Designing a minibinder against SphR

The target is SphR from Eubacteriales, an alkaline phosphatase synthesis transcriptional regulatory protein, possibly represented here by a single domain.

Target sequence: MDYITKPFVIGALQRKIKAMFAMLEHHKPAKDIYDDGRLFLDFSEQTASLNGKPLTLSPMEYKMLNLFRKNPRQVLTRGQLLEKLWDIDERFVDEHTLTTSISRIRSKIEADGGAPYIKTVYGMGYQWTGGEVK

The site spans helices, strands and a loop, and faces a helical binder of 76 residues.

Starting binder: GKSKYEILGEKIQNVAKKYPNLNKADIEAVIDEAVNAVVKKDKGVEKLLDDLFKDLEIEAEDFKKEVVKLAREAMQ

Predicted starting complex, target first:
């Protein structure tokens, strides 16, 4: 004999099911979503989470993460990053701003103490190491 | 062997062990800025680190002084 003896709490489950169907029906292009089960980034809607907990990222931080995740395991030199960020945003981004922005991104997306997403290659630049063995 | 930039990074990481309140992201930023100054032989490395510490709100003056010393030695 199986029956429910108290109200089923469906709010959170219902929201998750609706989000899953919306993704399946509208089929976002893979290039706008990064999802490795730990870090989630939606570059088109500028939403993010780490282990399901919402992250607040600036527009510049989304642009930097999009550059990195599109170039996995490639060392992006400081010069390449500055050039690409200037071309995208038309704002001057100097080496100091690059360093501080990387630090702020790391503090947010590596906050759970897990494996790093951005590796510093001393004397050259940075490398995306997300989701895989190096 | 290791490059002189990797050696400097390791020295700074070892010094950072004496400052347990520094978070990992800040230590990595300090190493990156110091190494870049050595690559460019930028004699203004102390000002670069002053600006970095200010912008990241890092309150570790003794750590900064040790890093400046290490960077200047690496430029020689």
């Amino acid at each position: 004999m199986d029956y429910i003896t108290k109200p089923f709490v469906i709010g959170a489950l219902q929201r998750k099911i609706k989000a899953m169907f919306a993704m399946l029906e509208h089929h976002k292009p893979a290039k706008d979503i990064y999802d490795d089960g730990r870090l989630f980034l939606d570059f088109s809607e500028q939403t993010a989470s780490l282990n399901g907990k919402p992250l607040t990222l600036s527009p510049m931080e989304y642009k930097m993460l999009n550059l990195f995740r599109k170039n996995p395991r490639q060392v992006l030199t400081r010069g390449q990053l500055l050039e690409k960020l200037w071309d995208i945003d038309e704002r001057f981004v100097d080496e100091h701003t690059l360093t501080t922005s990387i630090s702020r991104i790391r503090s947010k997306i590596e906050a759970d103490g897990g494996a790093p997403y951005i590796k510093t290659v001393y004397g050259m630049g940075y490398q995306w190491t997300g989701g895989e063995v190096k | 062997g290791k490059s002189k930039y990797e050696i400097l990074g390791e020295k700074i990481q070892n010094v950072a062990k004496k400052y347990p309140n520094l978070n990992k992201a800040d230590i990595e930023a300090v190493i990156d800025e110091a190494v870049n100054a050595v690559v460019k032989k930028d004699k203004g490395v102390e000002k670069l680190l002053d600006d970095l510490f200010k912008d990241l709100e890092i309150e570790a003056e003794d750590f900064k002084k040790e890093v400046v010393k290490l960077a200047r030695e690496a430029m020689q």

The target's helices present Arg78 and a stretch from Glu95 to Glu110, its strands Thr120 and Tyr126, and its loop Tyr122 and Gly123. All structures and binding effects here are computed predictions, not experimental measurements. Each design mutates the running best, initially the starting binder, and is compared with it.

1. Problem: What happens when binder Glu28, in helix 2, changes to Leu? Solution: Predicted binding is sharply reduced, and no reliable pose emerges. Glu28 only grazes target Arg106, Thr120 and Tyr122, so contacts explain little, though a negative charge may suit the neighborhood of Arg106. The starting binder stays.

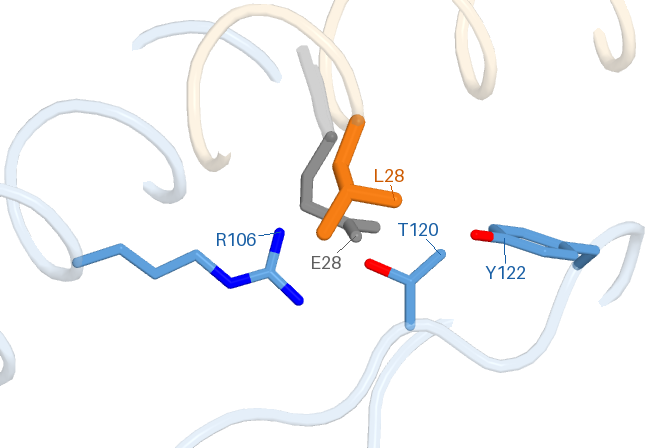
Glu28 to Leu, overlaid on the earlier pose near Arg106, Thr120 and Tyr122, with the old side chain gray, the new one orange and target residues blue. Throughout, dashed lines are the polar contacts of just the one model drawn; the text goes by what most predictions agree on, which may be fewer bonds.

2. Problem: How does Ala25 to Phe, in helix 2, fare? Solution: The predicted effect is positive. Ala25 rests against target Ser103, Arg106 and Ser107. Phe25 keeps the backbone hydrogen bond to Ser103 and packs against Arg106, Ser107 and now Glu110, plausibly covering more of that helix. This becomes the running best.

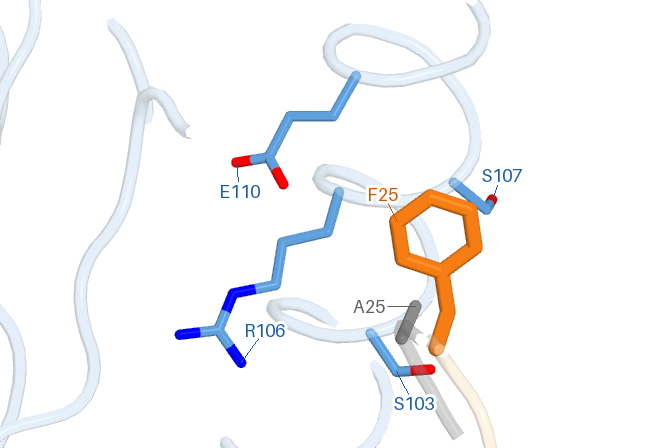
Ala25 to Phe, with target Ser103, Arg106, Ser107 and Glu110.

3. Problem: What follows from Lys24 to Gln and Glu33 to Arg, both in helix 2? Solution: The design ranks lower and is dropped. Neither residue at 24 makes lasting target contact. Arg33 keeps hydrogen bonds to target His96 and Thr99 and adds one to the His96 backbone, but binder Tyr5 leaves target Tyr122. A positive charge may sit poorly near target Arg78.

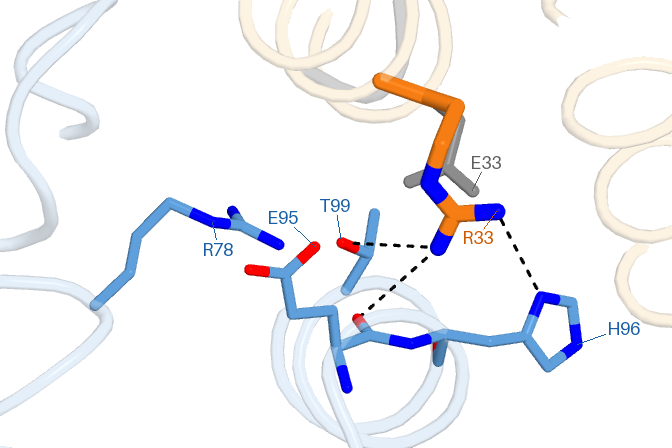
Glu33 to Arg, with target Arg78, Glu95, His96 and Thr99.

4. Problem: What about Asn36 to Asp in helix 2, with Leu56 to Asn in helix 3? Solution: The pair is expected to reduce affinity greatly, and its pose is uncertain. Asn36 touches target Arg78 and hydrogen-bonds to Glu95, which could repel Asp. Leu56 offers target Thr100 and Ser103 a nonpolar surface that Asn lacks. Either could matter, and neither is kept.

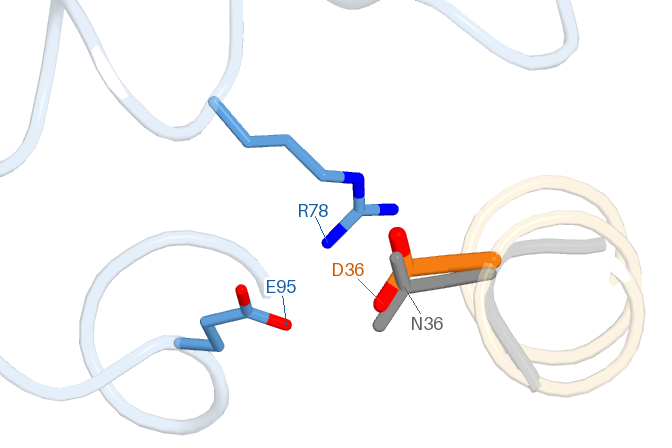
Asn36 to Asp, with target Arg78 and Glu95.

5. Problem: Suppose Asp32 changes to Glu and Glu33 to Tyr, in helix 2? Solution: By the model, this design is much less likely to bind. Glu32 gains a salt bridge to target Arg78 and still holds Tyr126, but gives up Thr120. Tyr33 packs against target His96 and Thr99, losing the Thr99 hydrogen bond. Larger side chains may disturb this polar network, and both are discarded.

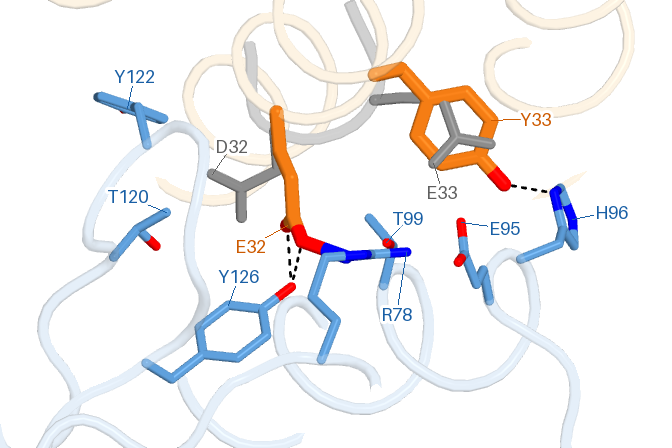
Asp32 to Glu and Glu33 to Tyr, with target Arg78, His96, Thr99, Thr120 and Tyr126.

6. Problem: What does Asp55 to Leu do in helix 3? Solution: Predicted binding is reduced. Leu55 keeps the backbone hydrogen bond to target Arg104 and packs against His96 and Thr100, but cannot hydrogen-bond to His96 as Asp does. Nonpolar bulk may suit this polar spot poorly, so Asp55 stays.

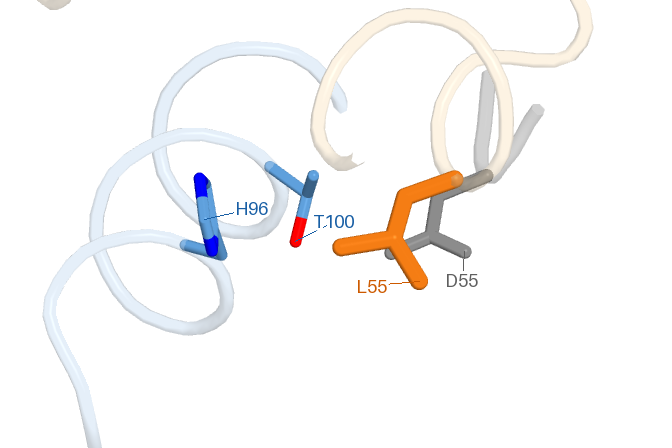
Asp55 to Leu, with target His96 and Thr100.

7. Problem: How do Phe25 to Tyr in helix 2 and Asp55 to Gly in helix 3 compare? Solution: Predicted binding is essentially unchanged. Tyr25 preserves the ring's contacts and adds packing on target Ser103. Gly55 loses target His96 but retains the backbone bond to Arg104. Either the His96 bond is dispensable or the mutations offset each other. The running best stands.

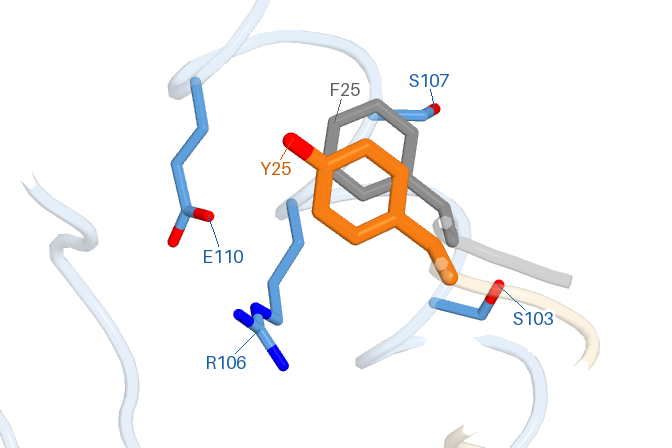
Phe25 to Tyr, with target Ser103, Arg106, Ser107 and Glu110.

8. Problem: What comes of Ile31 to Leu and Glu33 to Pro, in helix 2? Solution: The predicted effect is strongly negative, with no trustworthy pose. Ile31 lies against target Tyr122, while Glu33 hydrogen-bonds to His96 and Thr99. Proline cannot make those side-chain bonds and distorts helices, making it the likelier cause, though untested alone. Both are dropped.

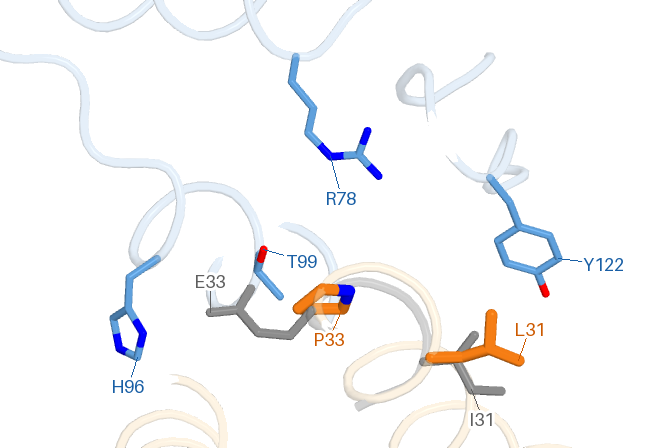
Ile31 to Leu and Glu33 to Pro, with target Arg78, His96, Thr99 and Tyr122.

9. Problem: What about Asn36 to Ala in helix 2, with Asp51 to Lys in helix 3? Solution: The pair is expected to enhance affinity. Ala36 still touches target Arg78 but loses the Glu95 hydrogen bond. Lys51 packs against target His96, which Asp51 only brushes. That packing or alanine's helix preference may help, though credit cannot be divided. Both join the running best.

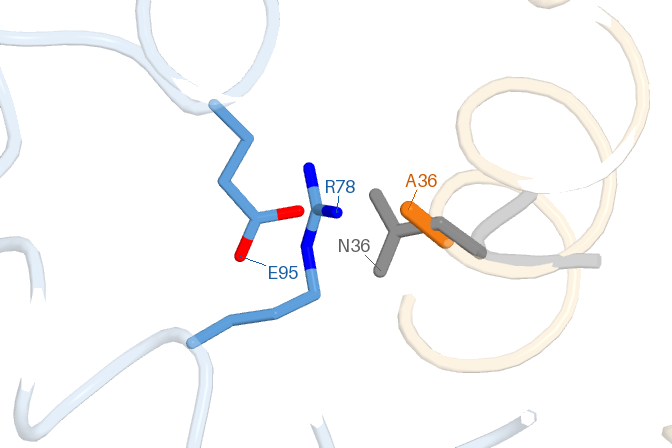
Asn36 to Ala, with target Arg78 and Glu95.

10. Problem: Suppose Phe25 and Glu28, in helix 2, both change to Tyr? Solution: The design ranks far lower and cannot be placed with confidence. In the running best, Phe25 covers target Arg106, Ser107 and Glu110, and Glu28 forms a salt bridge with Arg106. Since design 7 tolerates Tyr25, suspicion falls on losing the acid, as in design 1. Neither mutation is kept.

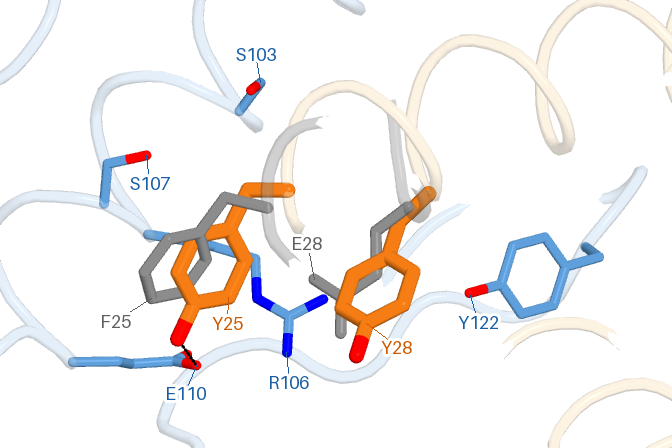
Phe25 to Tyr and Glu28 to Tyr, with target Arg106, Ser107, Glu110 and Tyr122.

11. Problem: What do Lys4 to Glu and Gly9 to Ala do in helix 1? Solution: Predicted binding is improved. Position 4 has no lasting target contact before or after, whereas Ala9 reaches target Tyr122, which Gly9 does not. The methyl group may fill a gap and steady the helix, though its effect is not isolated. Both carry forward into the running best.

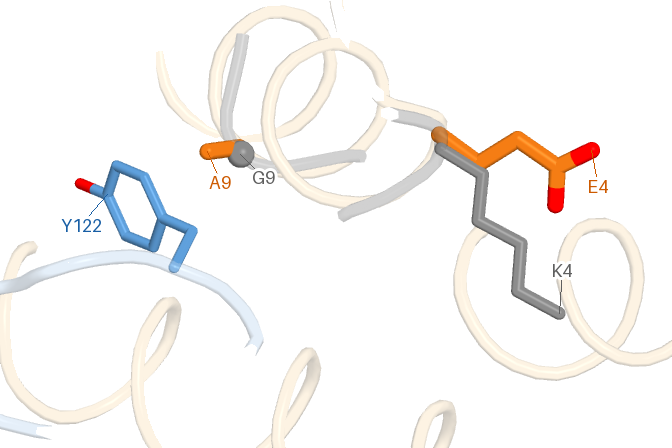
Lys4 to Glu and Gly9 to Ala, with target Tyr122.

12. Problem: How do Tyr5 to Ile in helix 1 and Leu56 to Ile in helix 3 fare? Solution: The model finds binding much less likely and offers no dependable pose. Tyr5 lies on target Tyr122 and Gly123, and Leu56 on Thr100 and Ser103. Isoleucine, branched near the backbone, may fit either surface poorly. The running best stays.

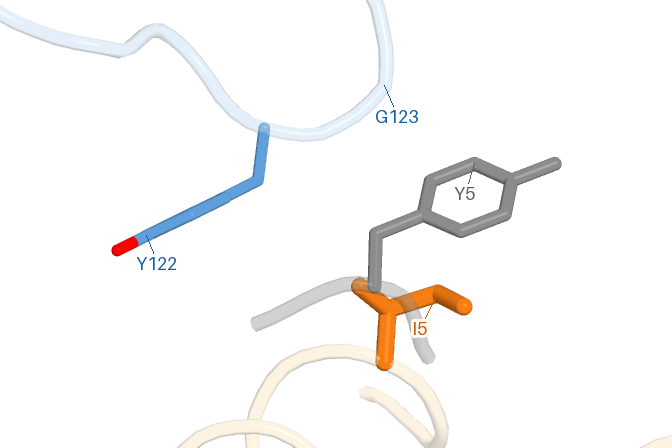
Tyr5 to Ile, overlaid on the earlier pose near target Tyr122 and Gly123.

13. Problem: What happens with Phe25 to Leu, in helix 2? Solution: The predicted effect is negative. Leu25 touches target Arg106 and Ser107 but, like alanine, misses Glu110. Binder Asp32 also switches its salt bridge from target Arg106 to Arg78. An aromatic ring's reach seems to matter, and Phe25 remains.

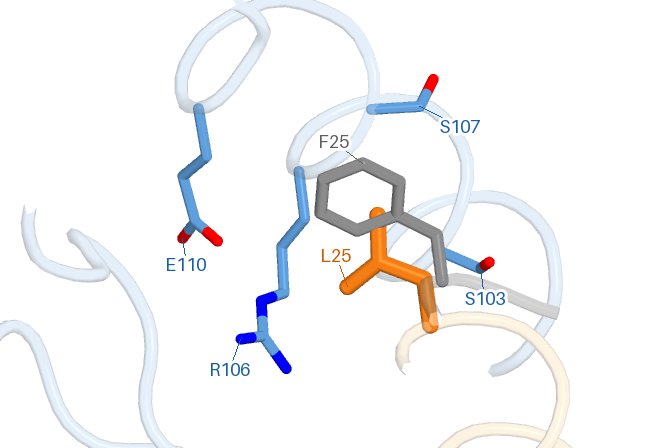
Phe25 to Leu, with target Ser103, Arg106, Ser107 and Glu110.

14. Problem: And Ile31 to Met, in helix 2? Solution: The design ranks about level. Both side chains pack against target Tyr122, suggesting some freedom in nonpolar shape here. Ile31 is retained.

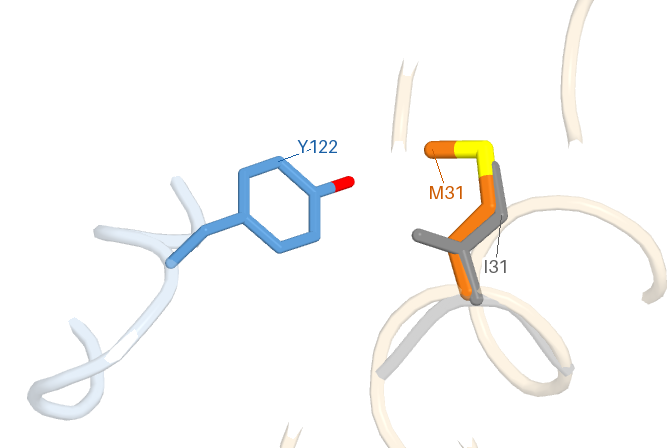
Ile31 to Met, with target Tyr122.

15. Problem: What follows from Asp32 to Pro in helix 2 and Leu52 to Glu in helix 3? Solution: Predicted binding is greatly reduced, and the pose is unresolved. Asp32 forms a salt bridge with target Arg106 and hydrogen bonds with Thr120 and Tyr126, none available to proline. Glu52 puts charge where leucine packs against target His96. Either could be responsible, and both are discarded.

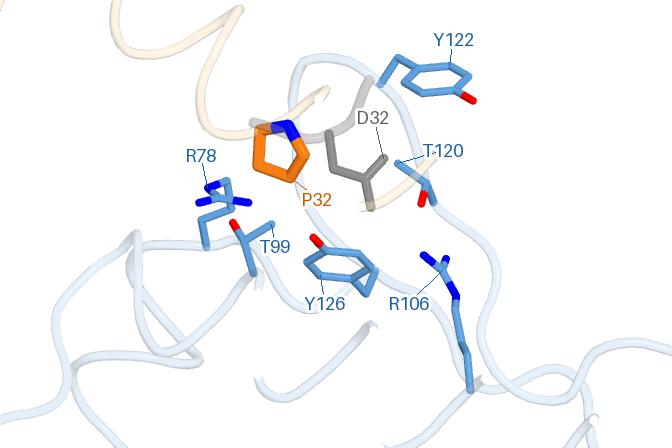
Asp32 to Pro, overlaid on the earlier pose near target Arg78, Arg106, Thr120 and Tyr126.

16. Problem: What does Ala29 to Val do in helix 2? Solution: It is expected to reduce affinity sharply. Val29 presses against target Thr99 and Ser103, which alanine only skims. Binder Asp32 loses its bonds to target Arg106 and Thr120 and pairs with Arg78, suggesting that the added bulk displaces the helix. Ala29 stays.

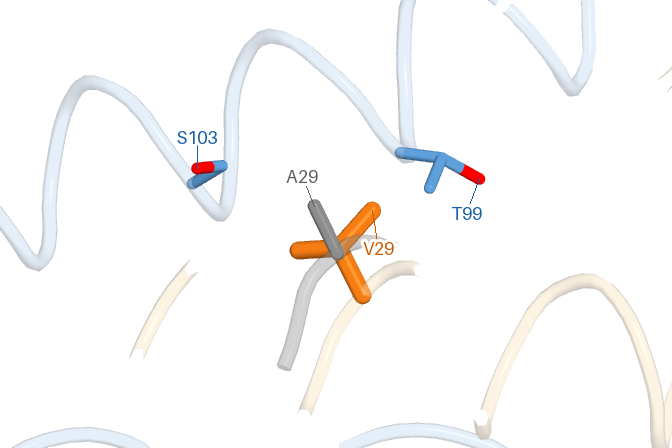
Ala29 to Val, with target Thr99 and Ser103.

The overall best is design 11, carrying Glu4, Ala9, Phe25, Ala36 and Lys51. It ranks far higher than the starting binder, with a confidently predicted interface.

Final binder: GKSEYEILAEKIQNVAKKYPNLNKFDIEAVIDEAVAAVVKKDKGVEKLLDKLFKDLEIEAEDFKKEVVKLAREAMQ

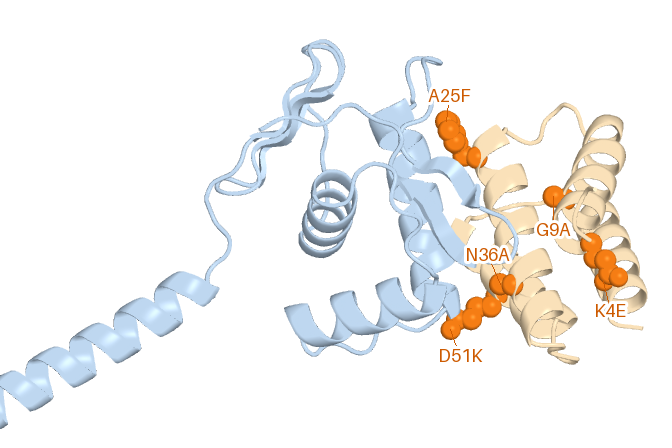
The final complex, with the target pale blue, the binder pale orange and side chains that differ from the start as orange spheres.

What does this target want? The predictions favor an aromatic ring at binder position 25, spanning target Arg106, Ser107 and Glu110, and nonpolar packing around target Tyr122 from binder Tyr5, Ala9, Ile31 or Met31, and Val35. They favor acids along helix 2: Glu28 for target Arg106, Asp32 for Arg106, Thr120 and Tyr126, and Glu33 for Arg78, His96 and Thr99. Further along, binder Ala36 meets target Arg78, and binder Lys40 pairs with Glu95. In helix 3, the favored design sets Lys51, Leu52 and Asp55 against target His96, and Leu56 against Thr100 and Ser103.

The predictions argue against extra bulk at binder position 29, and against leucine at 25, 28 or 55. With less certainty, because these mutations come in pairs, they also disfavor proline in helix 2 and replacing Tyr5, Asp32, Glu33 or Leu56.